Biochemist: The target is a DUF2799 domain-containing protein from an unclassified Bacteriovorax.
Target sequence: MKLSVFLLVIFLSSCSNLTKKDCSTLNWHKQGINDGKLGMRKSLFVQHAAKCLERPNREEYLKGRKKGLKTFCSEPGLYERGYSGGIYLGECGSLNSRLKDAYDLGRETYREAEEIKEFQFRISELEEKLKFVVASTEYDERSVIMDDISILRSQIAEDFERIKALRMKALSRKYIVKSK
Starting binder sequence: SAEREFRRVYLFVRFNAESLEDARAGRRRLEELAPSMPPEDARLLADYFDSRLRNIDDPAAGQAEFFRLERRIRAR
Everything said here about binding is computed, and none of it has been measured. The first step makes three swaps in the binder: Arg4 to Trp and Arg14 to Lys in helix 1, and Arg29 to Gln in helix 2. How does the trio fare?

Structural biologist: It is predicted to destabilize the complex, so the starting design remains the parent. In the parent, Arg4 forms salt bridges with the target's Glu112 and Asp159, and Arg14 forms one with the target's Asp148. Arg29 only comes near the target's Glu115. The model can't place the new version with confidence, so its contacts can't be read. Trp4 has no charge to offer those acids, which probably hurts, but the swaps aren't separated.

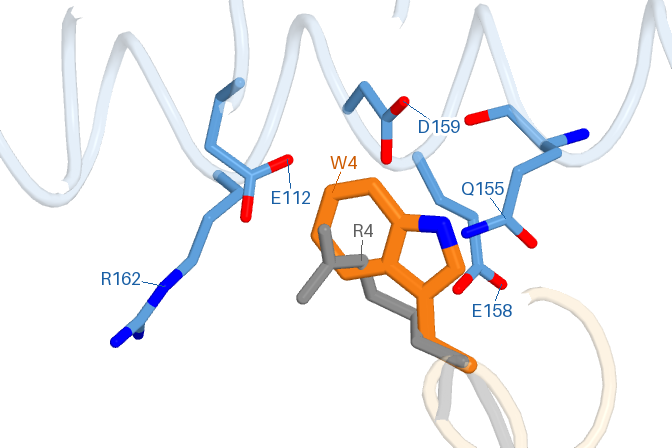
Arg4 to Trp, laid onto the parent's pose: old side chain gray, new one orange, and target residues Glu112, Gln155, Glu158, Asp159 and Arg162 blue. Each close-up shows one of several predicted models, with close polar atoms joined by dashes; only those that persist from model to model count as bonds in the text.

Biochemist: Next, Arg4 to Tyr comes with Arg74 to Met in helix 4. Does a smaller aromatic do any better at position 4?

Structural biologist: Not in this pairing, which is also predicted to destabilize the complex. The parent is unchanged. Arg74 starts out in a salt bridge with the target's Asp147, so both swaps remove a positive charge that faces target acid. That shared loss is a likely reason, though the binding pose is again uncertain.

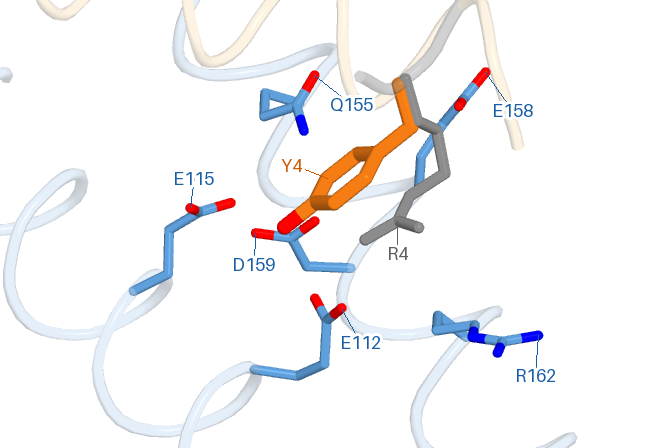
Arg4 to Tyr, laid onto the parent's pose, with target residues Glu112, Glu115, Gln155, Glu158, Asp159 and Arg162.

Biochemist: Now two swaps in helix 4: Ala64 to Arg, and Glu70 to Gln. Ala64 has no steady contact with the target, while Glu70 sits close to the target's Asp148.

Structural biologist: Together they are predicted to stabilize the complex, and both carry forward into a new parent. Glu70 held a negative charge near a target residue that is also negative. Gln70 is neutral and rests against the target's Val144 instead, so relief from repulsion is a reasonable inference. Arg64 still touches nothing steadily. Elsewhere, Phe67 reaches Val144 and Arg74 gains a hydrogen bond to the target's Ser143.

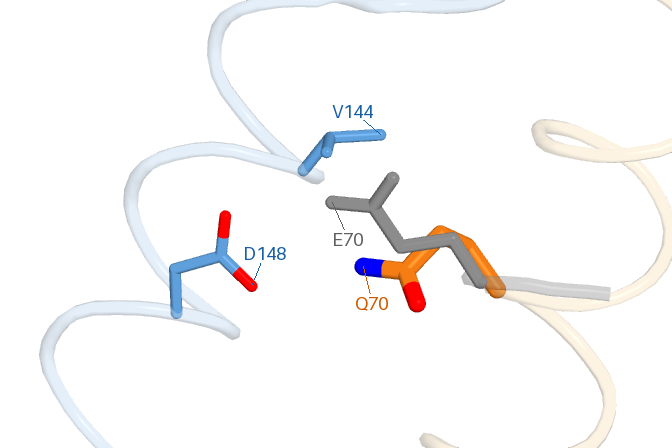
Glu70 to Gln, with the old binder laid onto the new pose and target residues Val144 and Asp148 shown.

Biochemist: From that parent, three helix 1 swaps: Arg4 to Met, Tyr10 to Arg and Phe15 to Ile. Can Met4 stand in for the arginine's length, and can Arg10 use the nearby acid?

Structural biologist: The set is predicted to destabilize the complex strongly, and the parent stays. Tyr10 had a hydrogen bond to the target's Asp148 and lay against its Ile151. Phe15 covered the target's Arg122, Leu126 and Leu152. The variant has no dependable pose. Losing a charge at 4 and aromatic rings at 10 and 15 may all contribute, in shares we can't assign.

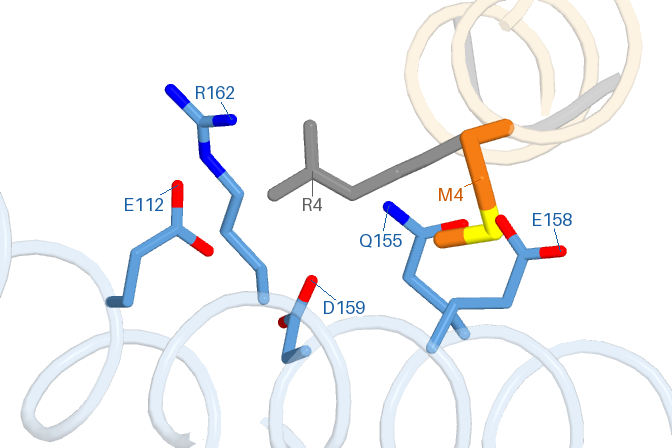
Arg4 to Met, laid onto the parent's pose, with target residues Glu112, Gln155, Glu158, Asp159 and Arg162.

Biochemist: Then Arg4 to Leu, along with Gln70 to Phe. Position 70 already lies against Val144, so would a larger hydrophobic group suit it?

Structural biologist: This pair is predicted to destabilize the complex by a wide margin, leaving the parent as it was. Leu4 can't form the salt bridges to Glu112 and Asp159, which is a plausible cause. Whether Phe70 helps or harms is hidden, because the model settles on no reliable placement.

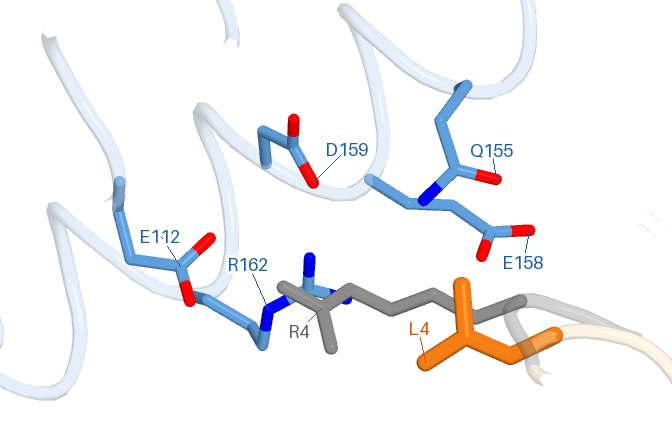
Arg4 to Leu, with target residues Glu112, Gln155, Glu158, Asp159 and Arg162.

Biochemist: The next step works away from the target: Ala2 to Pro at the start of helix 1, with Ala46 to Phe and Ser51 to Phe in helix 3.

Structural biologist: As a group, they are predicted to stabilize the complex, and all three are kept in the new parent. None touches the target before or after. The contacts do shift elsewhere: Gln63 gains a hydrogen bond to the backbone of the target's Val144, while Gln70 and Phe67 no longer lean on that residue. Such mixed changes don't explain the gain.

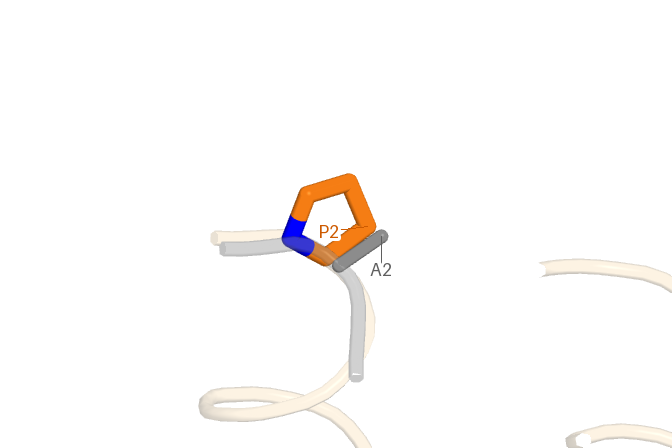
Ala2 to Pro, with no target residue close enough to be drawn.

Biochemist: Back to the helix 1 contact face, with three conservative-looking swaps: Arg7 to Lys, Tyr10 to Lys and Leu11 to Ile. Arg7 keeps its charge and Leu11 its greasy character.

Structural biologist: Even so, the trio is predicted to destabilize the complex severely, and the parent holds. Arg7 has a salt bridge with the target's Glu158 and a hydrogen bond to its Gln155. Leu11 is buried among Phe119, Ile151, Leu152 and Gln155 of the target. The least conservative change is at 10, where an aromatic ring is lost, but with no trustworthy pose the blame can't be placed.

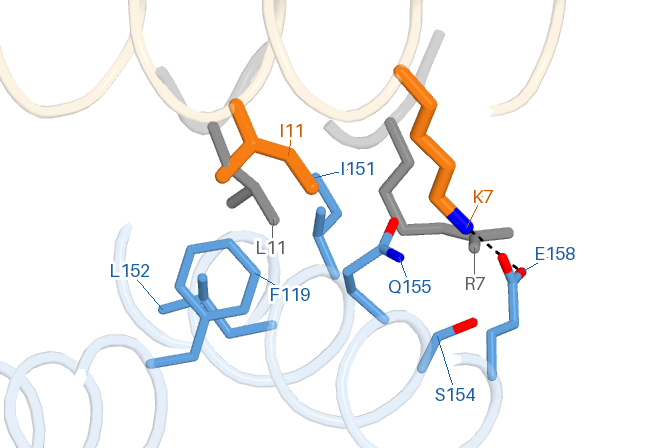
Leu11 to Ile and Arg7 to Lys, with target residues Phe119, Ile151, Leu152, Ser154, Gln155 and Glu158.

Biochemist: Phe15 to His is tried with two helix 4 swaps, Ala60 to Arg and Phe67 to Leu. Ala60 lies at the fringe, near Val144.

Structural biologist: A large loss follows: the combination is predicted to destabilize the complex, and the parent is retained. Phe67 packs on the target's Asp147 and Ile151, and Phe15 on Arg122, Leu126 and Leu152. His15 is more polar and Leu67 isn't aromatic, so poorer packing is a fair guess. No confident arrangement emerges to test it.

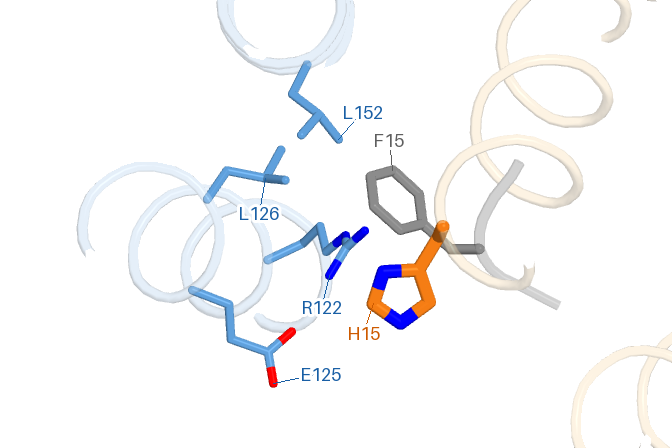
Phe15 to His, with target residues Arg122, Glu125, Leu126 and Leu152.

Biochemist: What about Met37 to Leu in a loop, plus Gly62 to Gln and Phe66 to Tyr in helix 4? Only Phe66 touches the target, at Ile151.

Structural biologist: The stability of the complex is predicted to be about the same, so none of the three is adopted. Tyr66 trades the Ile151 contact for Val144 and a hydrogen bond to the target's Asp147. Meanwhile Tyr10 loses its contacts with Asp148. Gains and losses may roughly cancel.

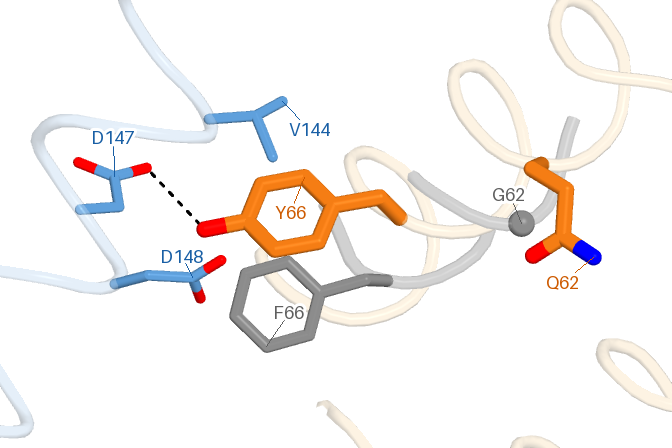
Phe66 to Tyr and Gly62 to Gln, with the old binder laid onto the new pose and target residues Val144, Asp147 and Asp148 shown.

Biochemist: Now Arg4 to Glu, Leu11 to Met and Gln63 to Leu. The first reverses a charge.

Structural biologist: The complex is predicted to be strongly destabilized, and the parent stands. Glu4 would put a negative charge among the target's Glu112, Glu158 and Asp159, so repulsion is a likely factor. Leu63 also can't make the side-chain hydrogen bonds that Gln63 makes to Asp148 and the Val144 backbone. The pose is too uncertain to weigh the three.

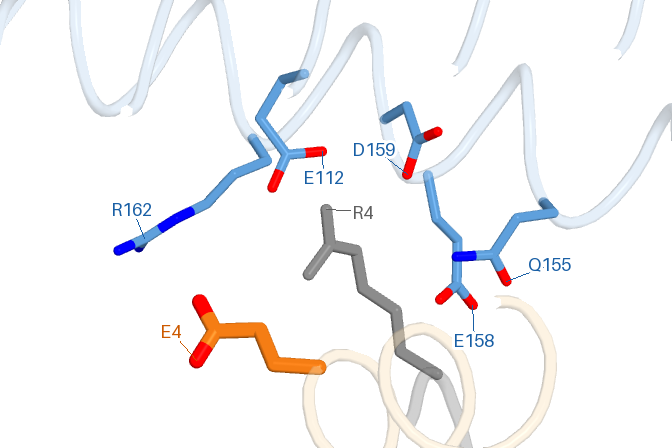
Arg4 to Glu, laid onto the parent's pose, with target residues Glu112, Gln155, Glu158, Asp159 and Arg162.

Biochemist: Three helix 1 arginines change at once: Arg7 to Tyr, Arg8 to Thr and Arg14 to Tyr.

Structural biologist: That is predicted to destabilize the complex heavily, with no change of parent. Arg8 alone has salt bridges to the target's Glu112, Glu115 and Asp159, while Arg7 pairs with Glu158 and Arg14 with Asp148. Removing three positive charges from an acidic surface is the probable problem, and no firm pose remains.

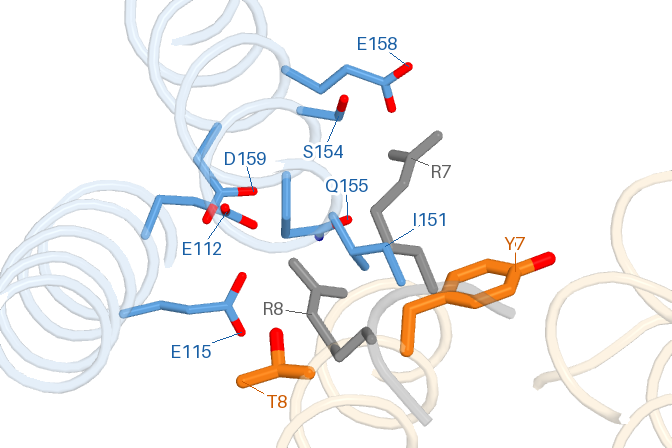
Arg7 to Tyr and Arg8 to Thr, laid onto the parent's pose, with target residues Glu112, Glu115, Ile151, Ser154, Gln155, Glu158 and Asp159.

Biochemist: Suppose only the neighbors Arg4 and Arg8 change, to Val and Ile?

Structural biologist: This too is predicted to destabilize the complex greatly, and the parent persists. Both arginines bridge to Glu112 and Asp159, and neither replacement carries a charge. Those acids presumably lose their partners, although the model gives no clear view of the result.

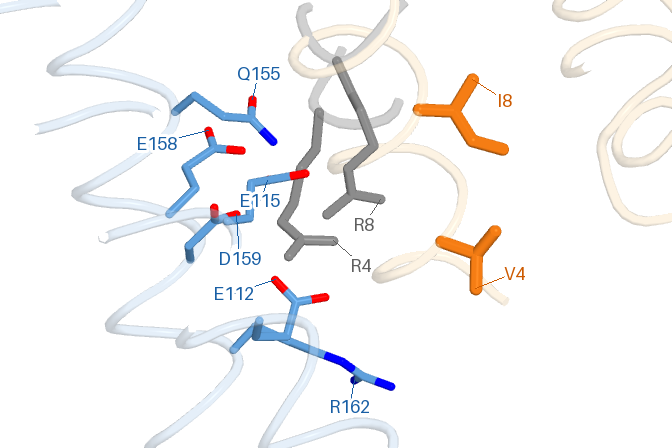
Arg4 to Val and Arg8 to Ile, laid onto the parent's pose, with target residues Glu112, Glu115, Gln155, Glu158, Asp159 and Arg162.

Biochemist: Two aromatics are next, Tyr10 to Thr and Phe67 to His. Thr10 keeps a hydroxyl.

Structural biologist: The hydroxyl doesn't rescue the pair, which is predicted to destabilize the complex by a large amount. The parent is kept. Both original side chains pack on Ile151, so a smaller residue at 10 and a more polar one at 67 probably cover it less well. The pose can't be trusted enough to say which matters more.

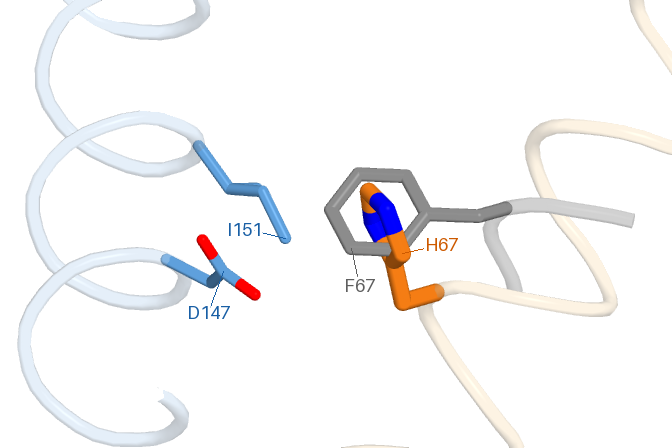
Phe67 to His, with target residues Asp147 and Ile151.

Biochemist: And Arg8 to Gln with Phe15 to Gln?

Structural biologist: Another large drop: the double swap is predicted to destabilize the complex, so the parent doesn't move. Gln8 is polar but uncharged, and Gln15 puts a polar group where Phe15 met Leu126 and Leu152. Either could plausibly hurt, and no confident pose separates them.

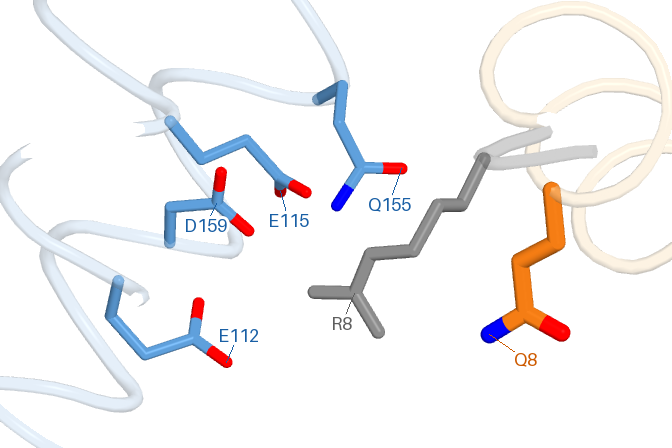
Arg8 to Gln, with target residues Glu112, Glu115, Gln155 and Asp159.

Biochemist: Three swaps off the interface follow: Phe12 to Tyr in helix 1, Glu18 to Lys in the loop after it, and Leu20 to Pro in helix 2.

Structural biologist: Combined, they are predicted to stabilize the complex, and all three enter the new parent. None has a steady target contact in either version. Gln63 now packs on Asp147, and Arg14 keeps its salt bridge to Asp148 but packs on it less. Those small shifts don't account for the improvement.

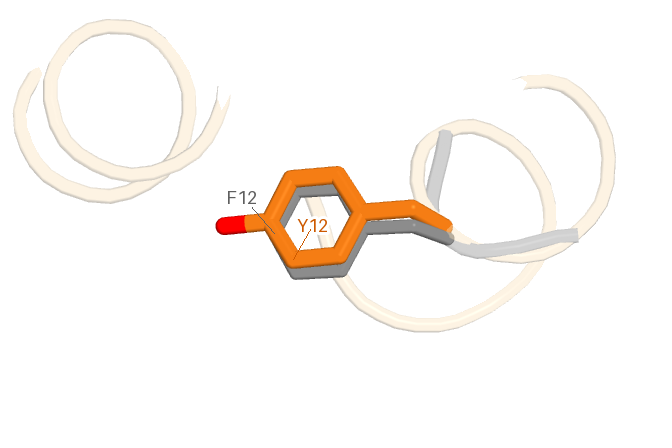
Phe12 to Tyr, with no target residue close enough to be drawn.

Biochemist: Arg8 to Gln returns, this time with Phe15 to Tyr and Asn16 to Leu. Tyr15 stays aromatic, and Asn16 currently hydrogen-bonds to the target's Glu118.

Structural biologist: The complex is predicted to be destabilized, and the parent remains. Here the pose is readable. Tyr15 still packs on Arg122 and Leu152 and gains a hydrogen bond to Asp148, while Leu16 exchanges Glu118 for Phe119. Gln8, however, loses all three salt bridges and only grazes Gln155. That lost charge pairing is the likeliest cost.

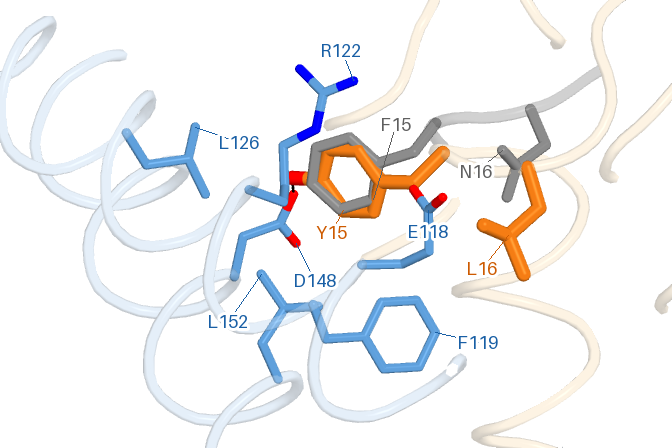
Phe15 to Tyr and Asn16 to Leu, with target residues Glu118, Phe119, Arg122, Leu126, Asp148 and Leu152.

Biochemist: Leu53 to Ile in helix 3 and Gly62 to Asn in helix 4 look mild, since neither residue touches the target.

Structural biologist: Yet they are predicted to destabilize the complex to a large degree, and the parent is unaltered. Gln63 loses its hydrogen bonds to Asp148 and the Val144 backbone, and Tyr10 no longer packs on Asp148. Why two swaps off the interface would cause this, the contacts don't say.

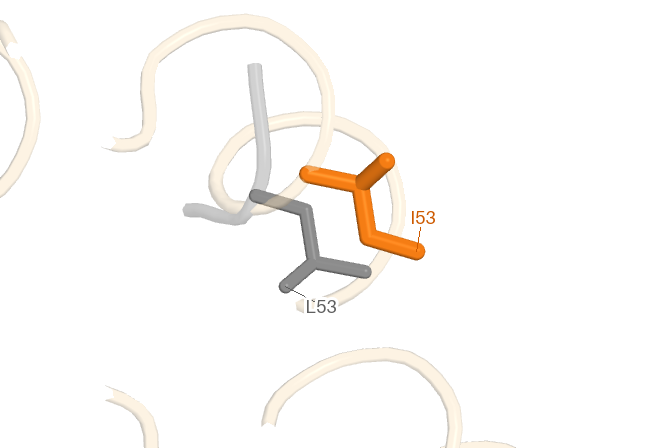
Leu53 to Ile, with the old binder laid onto the new pose and no target residue close enough to be drawn.

Biochemist: Last, Arg7 to Ile, Arg8 to His and Arg14 to His.

Structural biologist: The trio is predicted to destabilize the complex markedly, so the parent stays. Ile7 keeps only Gln155, and His8 hovers near Glu115 and Gln155 without a salt bridge. His14 does hydrogen-bond to Asp148, and Arg4 picks up a salt bridge to Glu115, but these don't make up for the rest. Weaker charge pairing is the natural inference.

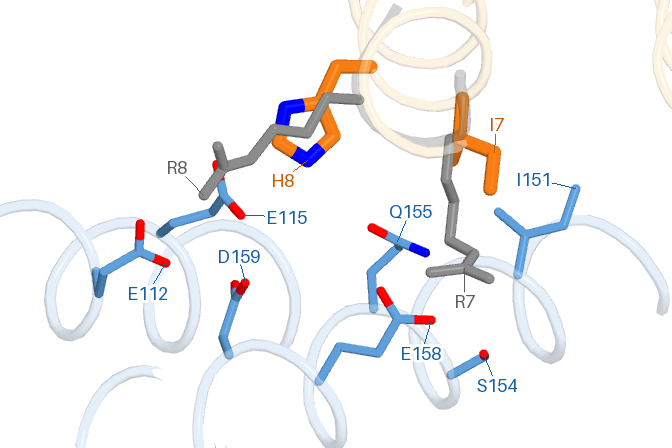
Arg7 to Ile and Arg8 to His, with target residues Glu112, Glu115, Ile151, Ser154, Gln155, Glu158 and Asp159.

Biochemist: So which design is the overall best?

Structural biologist: It is the parent formed by the Phe12, Glu18 and Leu20 swaps, which also carries the five kept earlier. Its complex is predicted to be far more stable than the starting one.
Final binder sequence: SPEREFRRVYLYVRFNAKSPEDARAGRRRLEELAPSMPPEDARLLFDYFDFRLRNIDDPAAGQREFFRLQRRIRAR

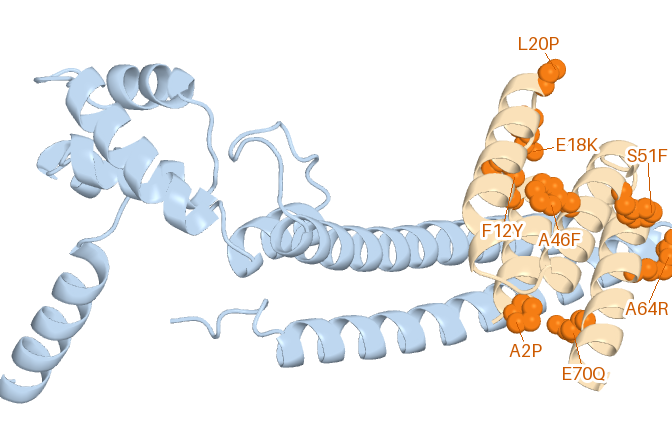
The whole final complex, with the target pale blue, the binder pale orange, and the side chains that differ from the start as orange spheres.

Biochemist: What does this target want from a binder?

Structural biologist: The predictions favor a helix 1 rich in arginine, facing the target's acids. Arg4 and Arg8 meet Glu112 and Asp159, with Arg8 also reaching Glu115; Arg7 meets Glu158, and Arg14 meets Asp148. Every replacement tried at these four positions sits in a losing combination. Lysine at 7 or 14 was no exception, so charge alone may not be enough, though neither was tested by itself.

Between the arginines, the predictions favor Tyr10, Leu11 and Phe15 against Ile151, Leu152 and their neighbors. Tyr15 keeps much of Phe15's packing, but its own effect is unknown. In helix 4, Phe67 adds packing and Gln63 adds hydrogen bonds, while position 66 seems to accept Phe or Tyr.

Avoid negative charge near the target's acids: Glu4 appears in a losing set, and replacing Glu70 with Gln is part of a winning one. Finally, don't ignore residues away from the interface. Swaps there accompany both predicted gains and a large predicted loss, for reasons the contacts don't reveal.